# A helical minibinder on an MGMT family protein

The binder covers a surface made of an alanine-rich helix, several nearby loops and a nonpolar patch near the target's C terminus. The target is an MGMT family protein from Verrucomicrobiales, and the binder has 67 residues.

Target sequence: MKAKPDPEPTDFQKTVYEAVRRIPAGKVSSYALIAAWIRRGSARTVGTALRHAPDDPTIPCHRVICSDGRVGGFGGEIDGPHVARKERLLRKEGVPFTGKGKVDPVAFM

Starting binder: SREMARYFRINLEAMARIAARGRLDEEAKEGLEADFRELFAEFKDYLSEEDRQLYAEYMERLRRLRA

The binder's first helix runs from target Pro105 and Phe108, past Ser30, to Ala36 and Trp37. A connecting loop meets target Arg39, and the second helix returns toward target Ser67 and Asp68.

All structures here are computational predictions, and each outcome comes from assessing the modelled interface rather than from measurement. Every mutant is made from the best design so far and compared with it.

## The connecting loop and the first helix

G22R comes out far behind the starting design in the prediction. Binder Gly22 hydrogen-bonds to target Arg39 through its backbone, whereas the new arginine hardly reaches that residue. The backbone bonds from binder Ile18 and Ala19 to Arg39 also disappear, suggesting that glycine lets the loop fit around it.

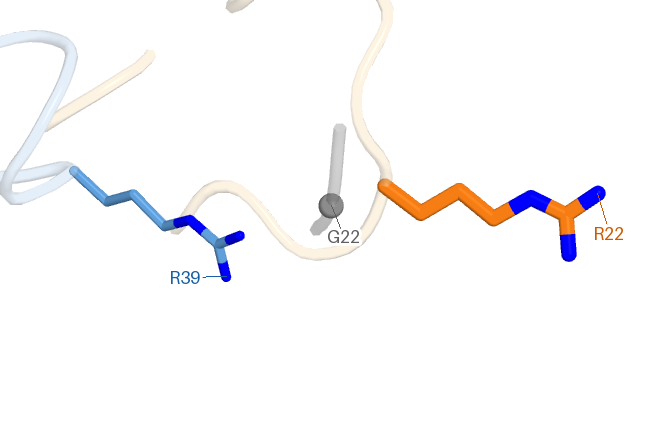
G22R beside target Arg39, with the old side chain gray, the new one orange and target residues blue, as in all close-ups. The close-ups each come from a single predicted structure, whose polar contacts are dashed; the text goes by what most predictions agree on, which may be fewer bonds.

Y7H is predicted to be very harmful. Binder Tyr7 lies against target Asp68, Gly69, Lys102, Pro105 and Phe108 and hydrogen-bonds to the backbone of Val103. With histidine, the binder has no reliable modelled placement. The smaller ring probably cannot span the site, although the individual losses cannot be traced.

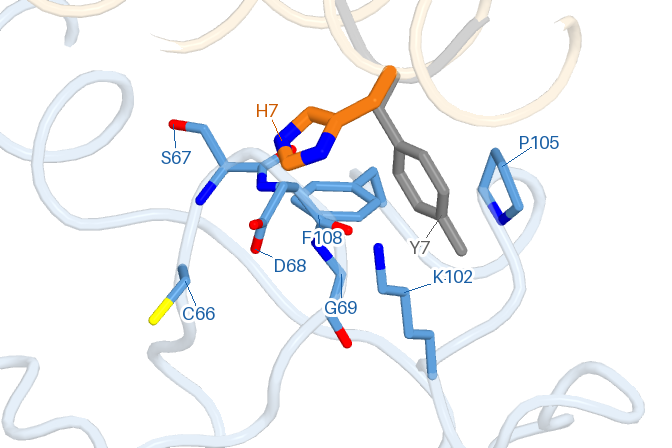
Y7H laid onto the earlier design's pose, with target Asp68, Gly69, Lys102, Pro105 and Phe108.

N11H comes out ahead in the prediction. Binder Asn11 hydrogen-bonds to target Ser30 and the backbone of Ser67, and rests against Ser67. Histidine bonds to both serines and extends the packing to Ser30, Leu33 and Phe108. Its ring seems to fill this partly polar, partly nonpolar site more fully. N11H is carried forward.

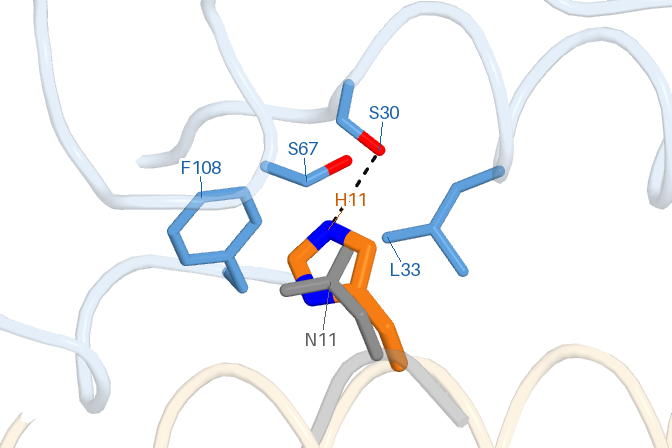
N11H among target Ser30, Leu33, Ser67 and Phe108.

G22R, now alongside His11, is predicted to be harmful. The arginine lies against target Arg39, bringing positive charges together, and the backbone bonds to Arg39 from binder positions 19, 22 and 23 are lost. The new packing apparently does not compensate.

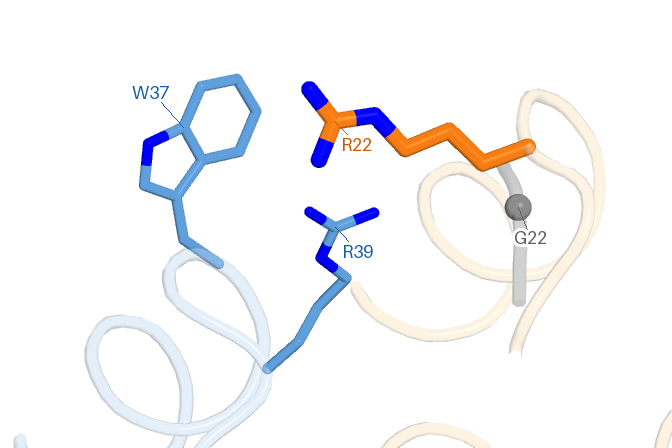
G22R near target Trp37 and Arg39.

I10V comes out behind in the prediction. In this design, binder Ile10 contacts target Pro105, while the shorter valine contacts Phe108 instead. Binder Arg6 gains a salt bridge to target Asp104, but binder Ala19 loses its bond to Arg39. These mixed changes offer no clear explanation.

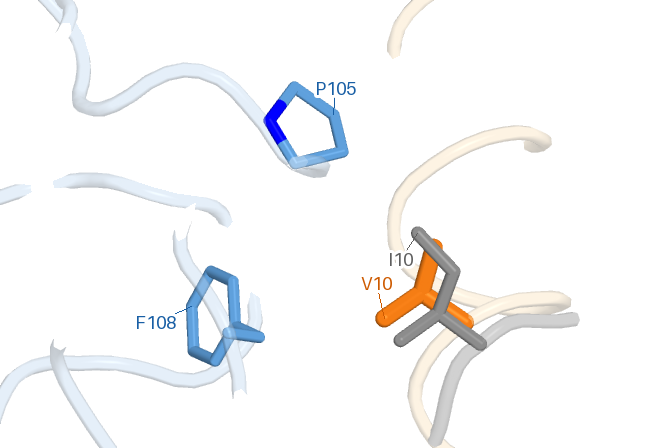
I10V beside target Pro105 and Phe108.

M15W is predicted to be harmful. Binder Met15 rests on target Ala32 and Ala36, which tryptophan only grazes. Binder His11 also loses packing against target Ser30 and Phe108, and binder Ile18 against target Trp37. The rigid indole may fit less readily than flexible methionine and so disturb its neighbors.

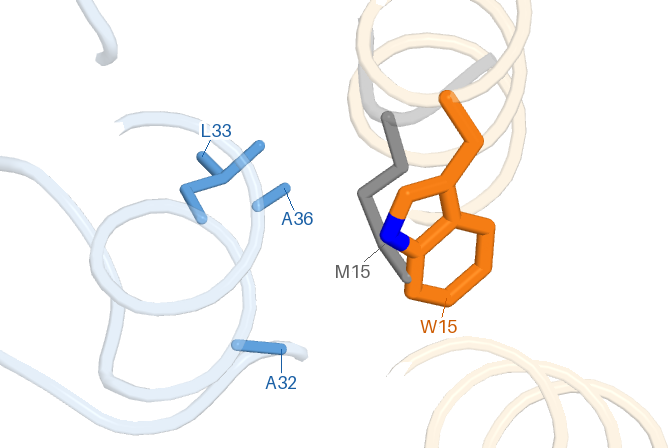
M15W facing target Ala32, Leu33 and Ala36.

## The second helix and the rim around Arg39

D35L comes out ahead in the prediction. Binder Asp35 touches target Ala32, Ser42 and Ala43 and hydrogen-bonds to the Ala43 backbone. Leucine gives these up to settle on target Ala35 and Ala36, whose methyl groups plausibly suit a hydrocarbon better than a carboxylate. Binder Ala14 and Arg21 gain packing on target Leu33 and Trp37, respectively, while binder Gly22 loses its bond to Arg39. D35L joins N11H in the best design so far.

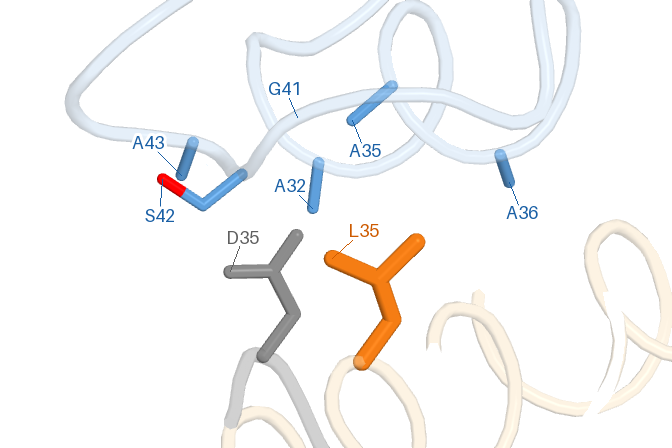
D35L with target Ala32, Ala35, Ala36, Ser42 and Ala43.

L24P is predicted to be harmless, but brings no gain. Binder Leu24 leans on target Arg39, while proline makes only glancing contact, and binder Arg23 loses its backbone bond to that residue. These loop contacts appear dispensable here. Leucine stays.

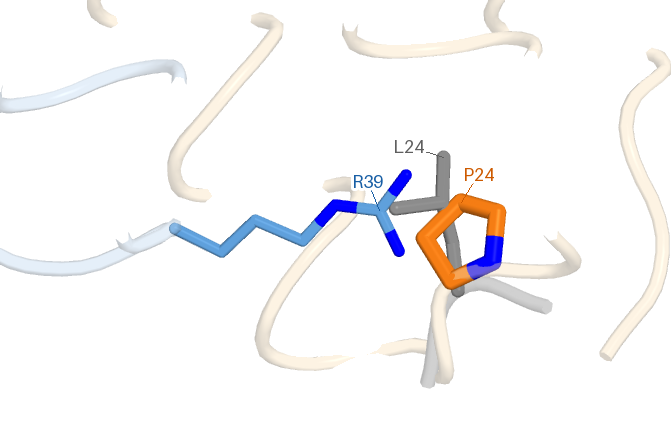
L24P next to target Arg39.

G22R, with both His11 and Leu35 present, comes out level in the prediction. Binder Gly22 now scarcely contacts target Arg39. Arginine adds packing and a backbone bond, but also a nearby like charge, and binder Ala19 loses its bond. The substitution may cost less because glycine no longer has a bond to lose. It is not kept.

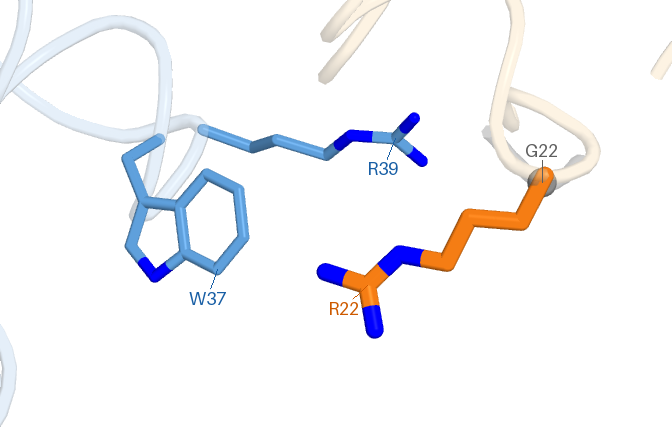
G22R with target Trp37 and Arg39, in the binder carrying His11 and Leu35.

R21E is predicted to be harmless and is also set aside. Binder Arg21 lies on target Trp37 and hydrogen-bonds to its backbone, close to the positive charge of Arg39. Glutamate removes that repulsion but gives up Trp37. It bonds to Arg39 through its backbone, with no salt bridge, while binder Ala19 loses its bond. The changes may cancel.

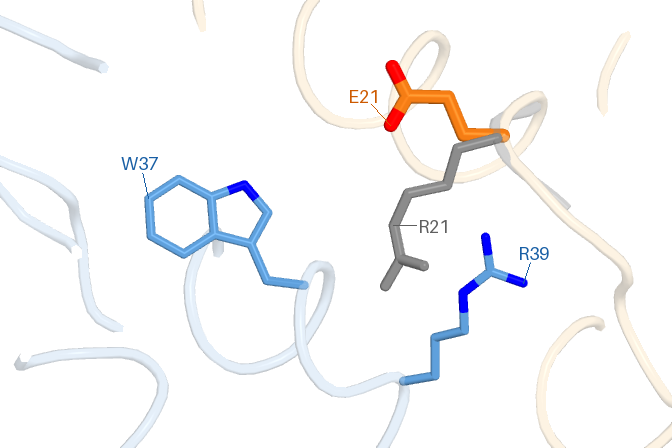
R21E near target Trp37 and Arg39.

## Along the first helix

M15K comes out far behind in the prediction. Binder Met15 contacts target Ala32, whereas lysine shifts to Leu33. Lysine is as flexible as methionine, but probably pays heavily for bringing a charge to this nonpolar surface. Taken with M15W, this suggests that the position needs both a suitable shape and a neutral side chain.

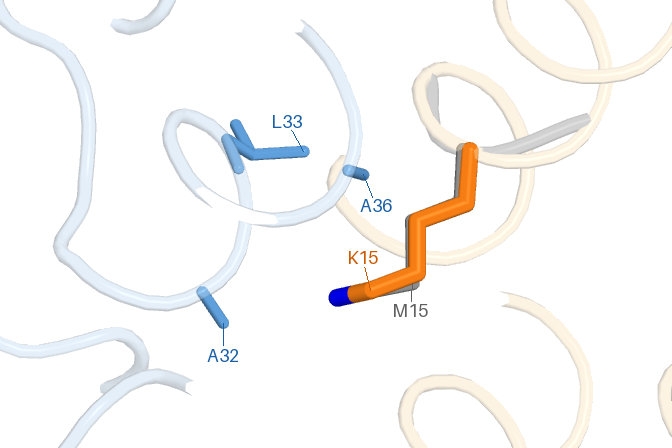
M15K facing target Ala32, Leu33 and Ala36.

R6P is predicted to be harmless, with no advantage. Binder Arg6 forms a salt bridge with target Asp104 and touches Pro105, and proline keeps only the latter contact. The bridge seems to add little, and proline is often tolerated near the start of a helix. Arginine remains.

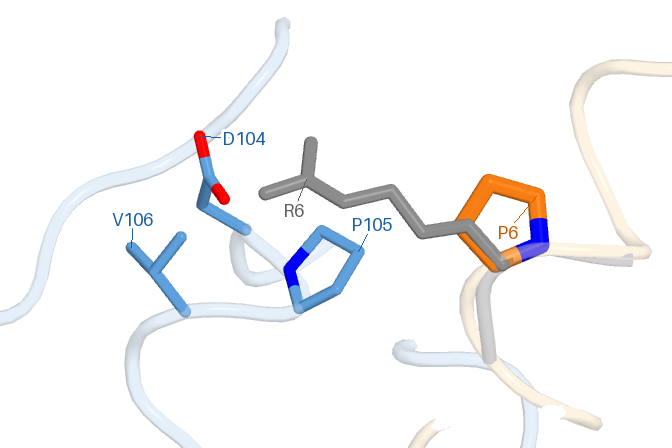
R6P beside target Asp104, Pro105 and Val106.

R21F comes out even in the prediction, so it is not adopted. Although aromatic, phenylalanine does not inherit binder Arg21's packing on target Trp37. Like glutamate, it makes a backbone bond to target Arg39 as binder Ala19 loses one. Position 21 seems indifferent to quite different chemistries.

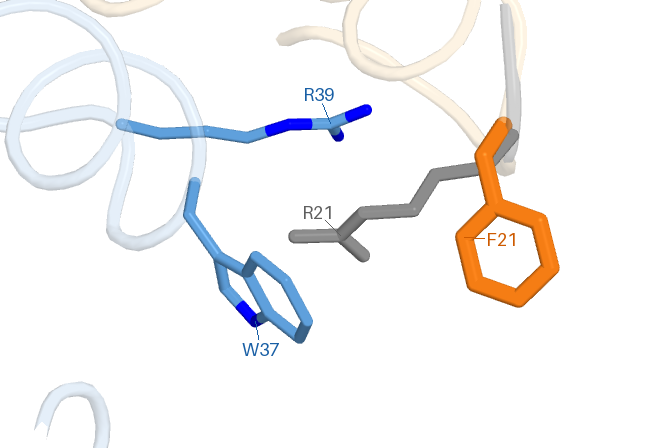
R21F near target Trp37 and Arg39.

E3K is predicted to be harmless and leaves the best design so far unchanged. Binder Glu3 only brushes target Thr98 and Lys100, and lysine has no persistent partner. Reversing a charge at the edge of the interface apparently matters little.

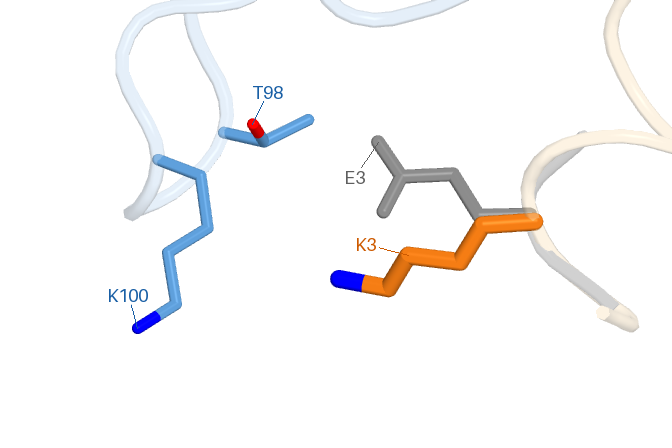
E3K near target Thr98 and Lys100.

## Across the two helices and their loop

L35F comes out behind in the prediction. Phenylalanine touches target Ala35 and Ala36, just as binder Leu35 does. Binder Met15 gains packing, but binder Leu32 loses contact with target Ala36, and binder Ala19 and Leu24 lose their interactions with Arg39. The larger ring may crowd the site.

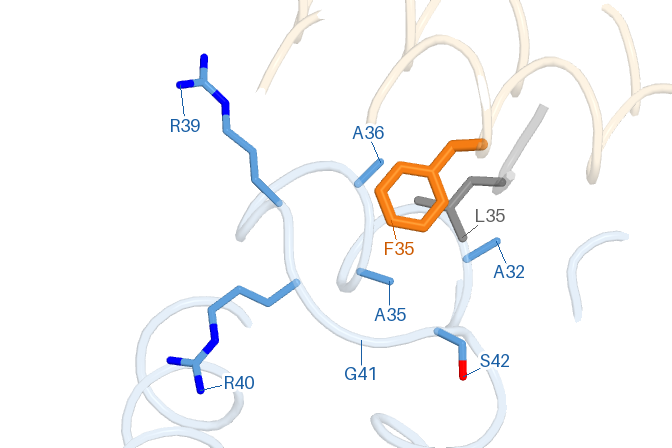
L35F with target Ala32, Ala35, Ala36 and Arg39.

H11M is predicted to be harmless, though no better than histidine, which stays. Methionine loses binder His11's hydrogen bond and packing with target Ser30, yet still contacts Leu33, Ser67 and Phe108. The earlier gain from N11H may therefore owe more to filling space than to hydrogen bonding.

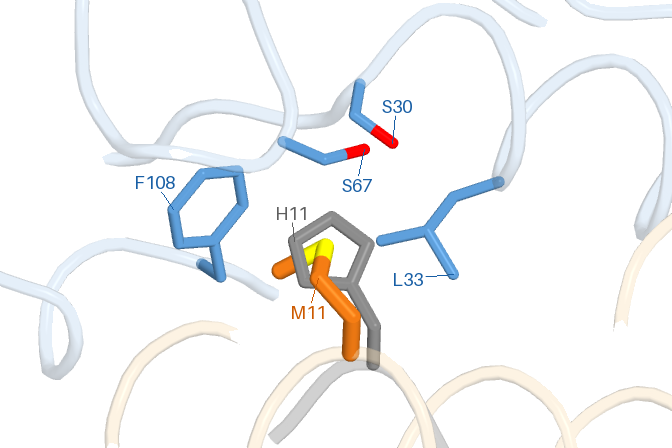
H11M among target Ser30, Leu33, Ser67 and Phe108.

I10T comes out level in the prediction and is not retained. Binder Ile10 now contacts target Phe108, and threonine does the same. Threonine is about the size of valine, so shortness alone is unlikely to explain the I10V result, although that mutant lacked Leu35.

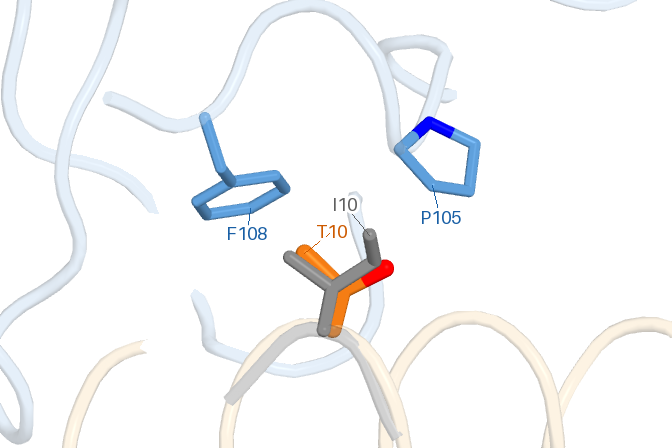
I10T beside target Pro105 and Phe108.

L24V is predicted to be harmless, and leucine again stays. Valine is almost out of reach of target Arg39, which binder Leu24 touches. As with proline, losing this packing has little apparent cost.

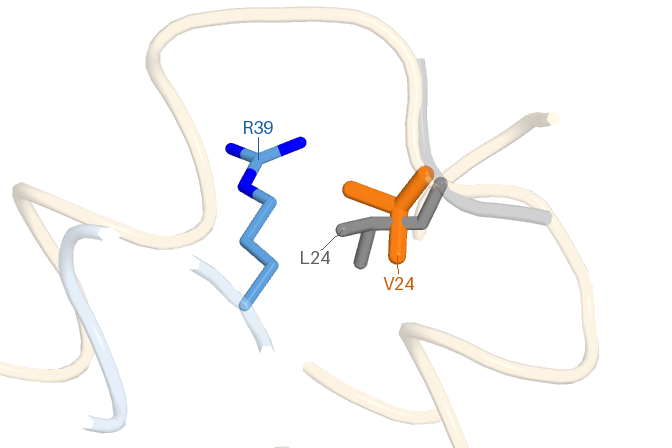
L24V next to target Arg39.

F43Y comes out far behind in the prediction. Binder Phe43 lies against target Ser67 and Asp68. Tyrosine adds hydrogen bonds to both backbones and to the Ser67 side chain, but loses packing on Ser67, and binder Ala19 loses its bond to Arg39. The contacts do not readily explain so large a drop. Perhaps accommodating the hydroxyl displaces the ring or costs more in lost solvation than the bonds repay.

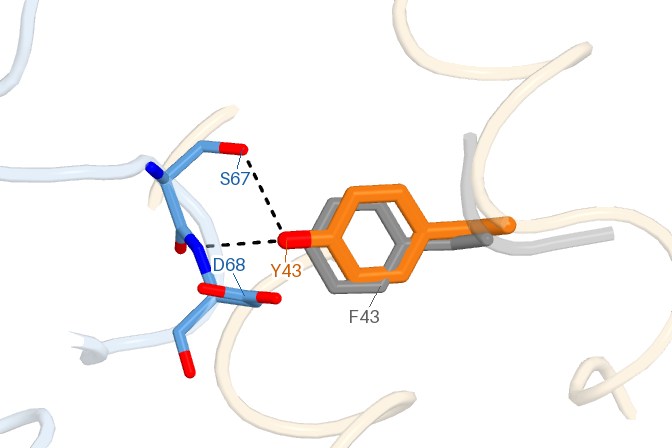
F43Y against target Ser67 and Asp68.

## The whole interface

The best design overall carries N11H and D35L. It comes out far ahead of the starting design in the prediction, and its interface is modelled with confidence.

Final binder: SREMARYFRIHLEAMARIAARGRLDEEAKEGLEALFRELFAEFKDYLSEEDRQLYAEYMERLRRLRA

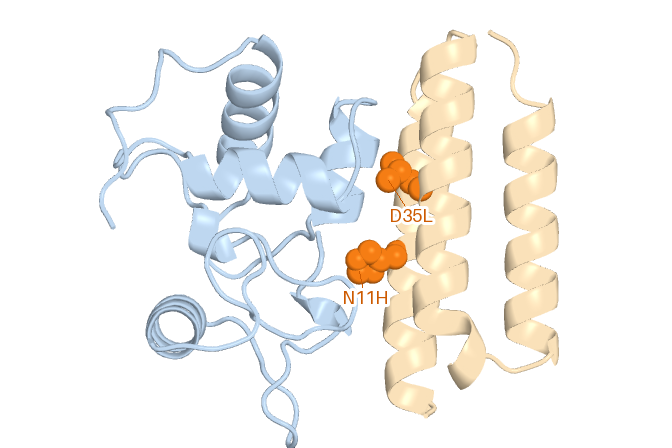
The final complex, with the target pale blue, the binder pale orange and the side chains that differ from the start as orange spheres.

## What this target wants from a binder

The predictions favor close packing at binder positions 7, 11, 15, 35 and 43. Position 7 suits tyrosine, which reaches from target Asp68 to Phe108. Position 11 suits a side chain that reaches target Leu33 and Phe108, whether histidine or methionine. The target's alanine-rich helix favors nonpolar partners of moderate size, with methionine at binder position 15 and leucine at 35. Against target Ser67 and Asp68, position 43 does better with phenylalanine than with tyrosine.

Binder positions 3, 6, 21 and 24 tolerate the substitutions tried. Positions 10 and 22 call for more care, since their outcomes vary between designs, and isoleucine and glycine are the safer choices.

The predictions argue against histidine at position 7, charge at 15 or 35, bulky aromatic rings at those same positions, and an added hydroxyl at 43. Across this surface, they favor a side chain that fits over one that merely adds hydrogen bonds.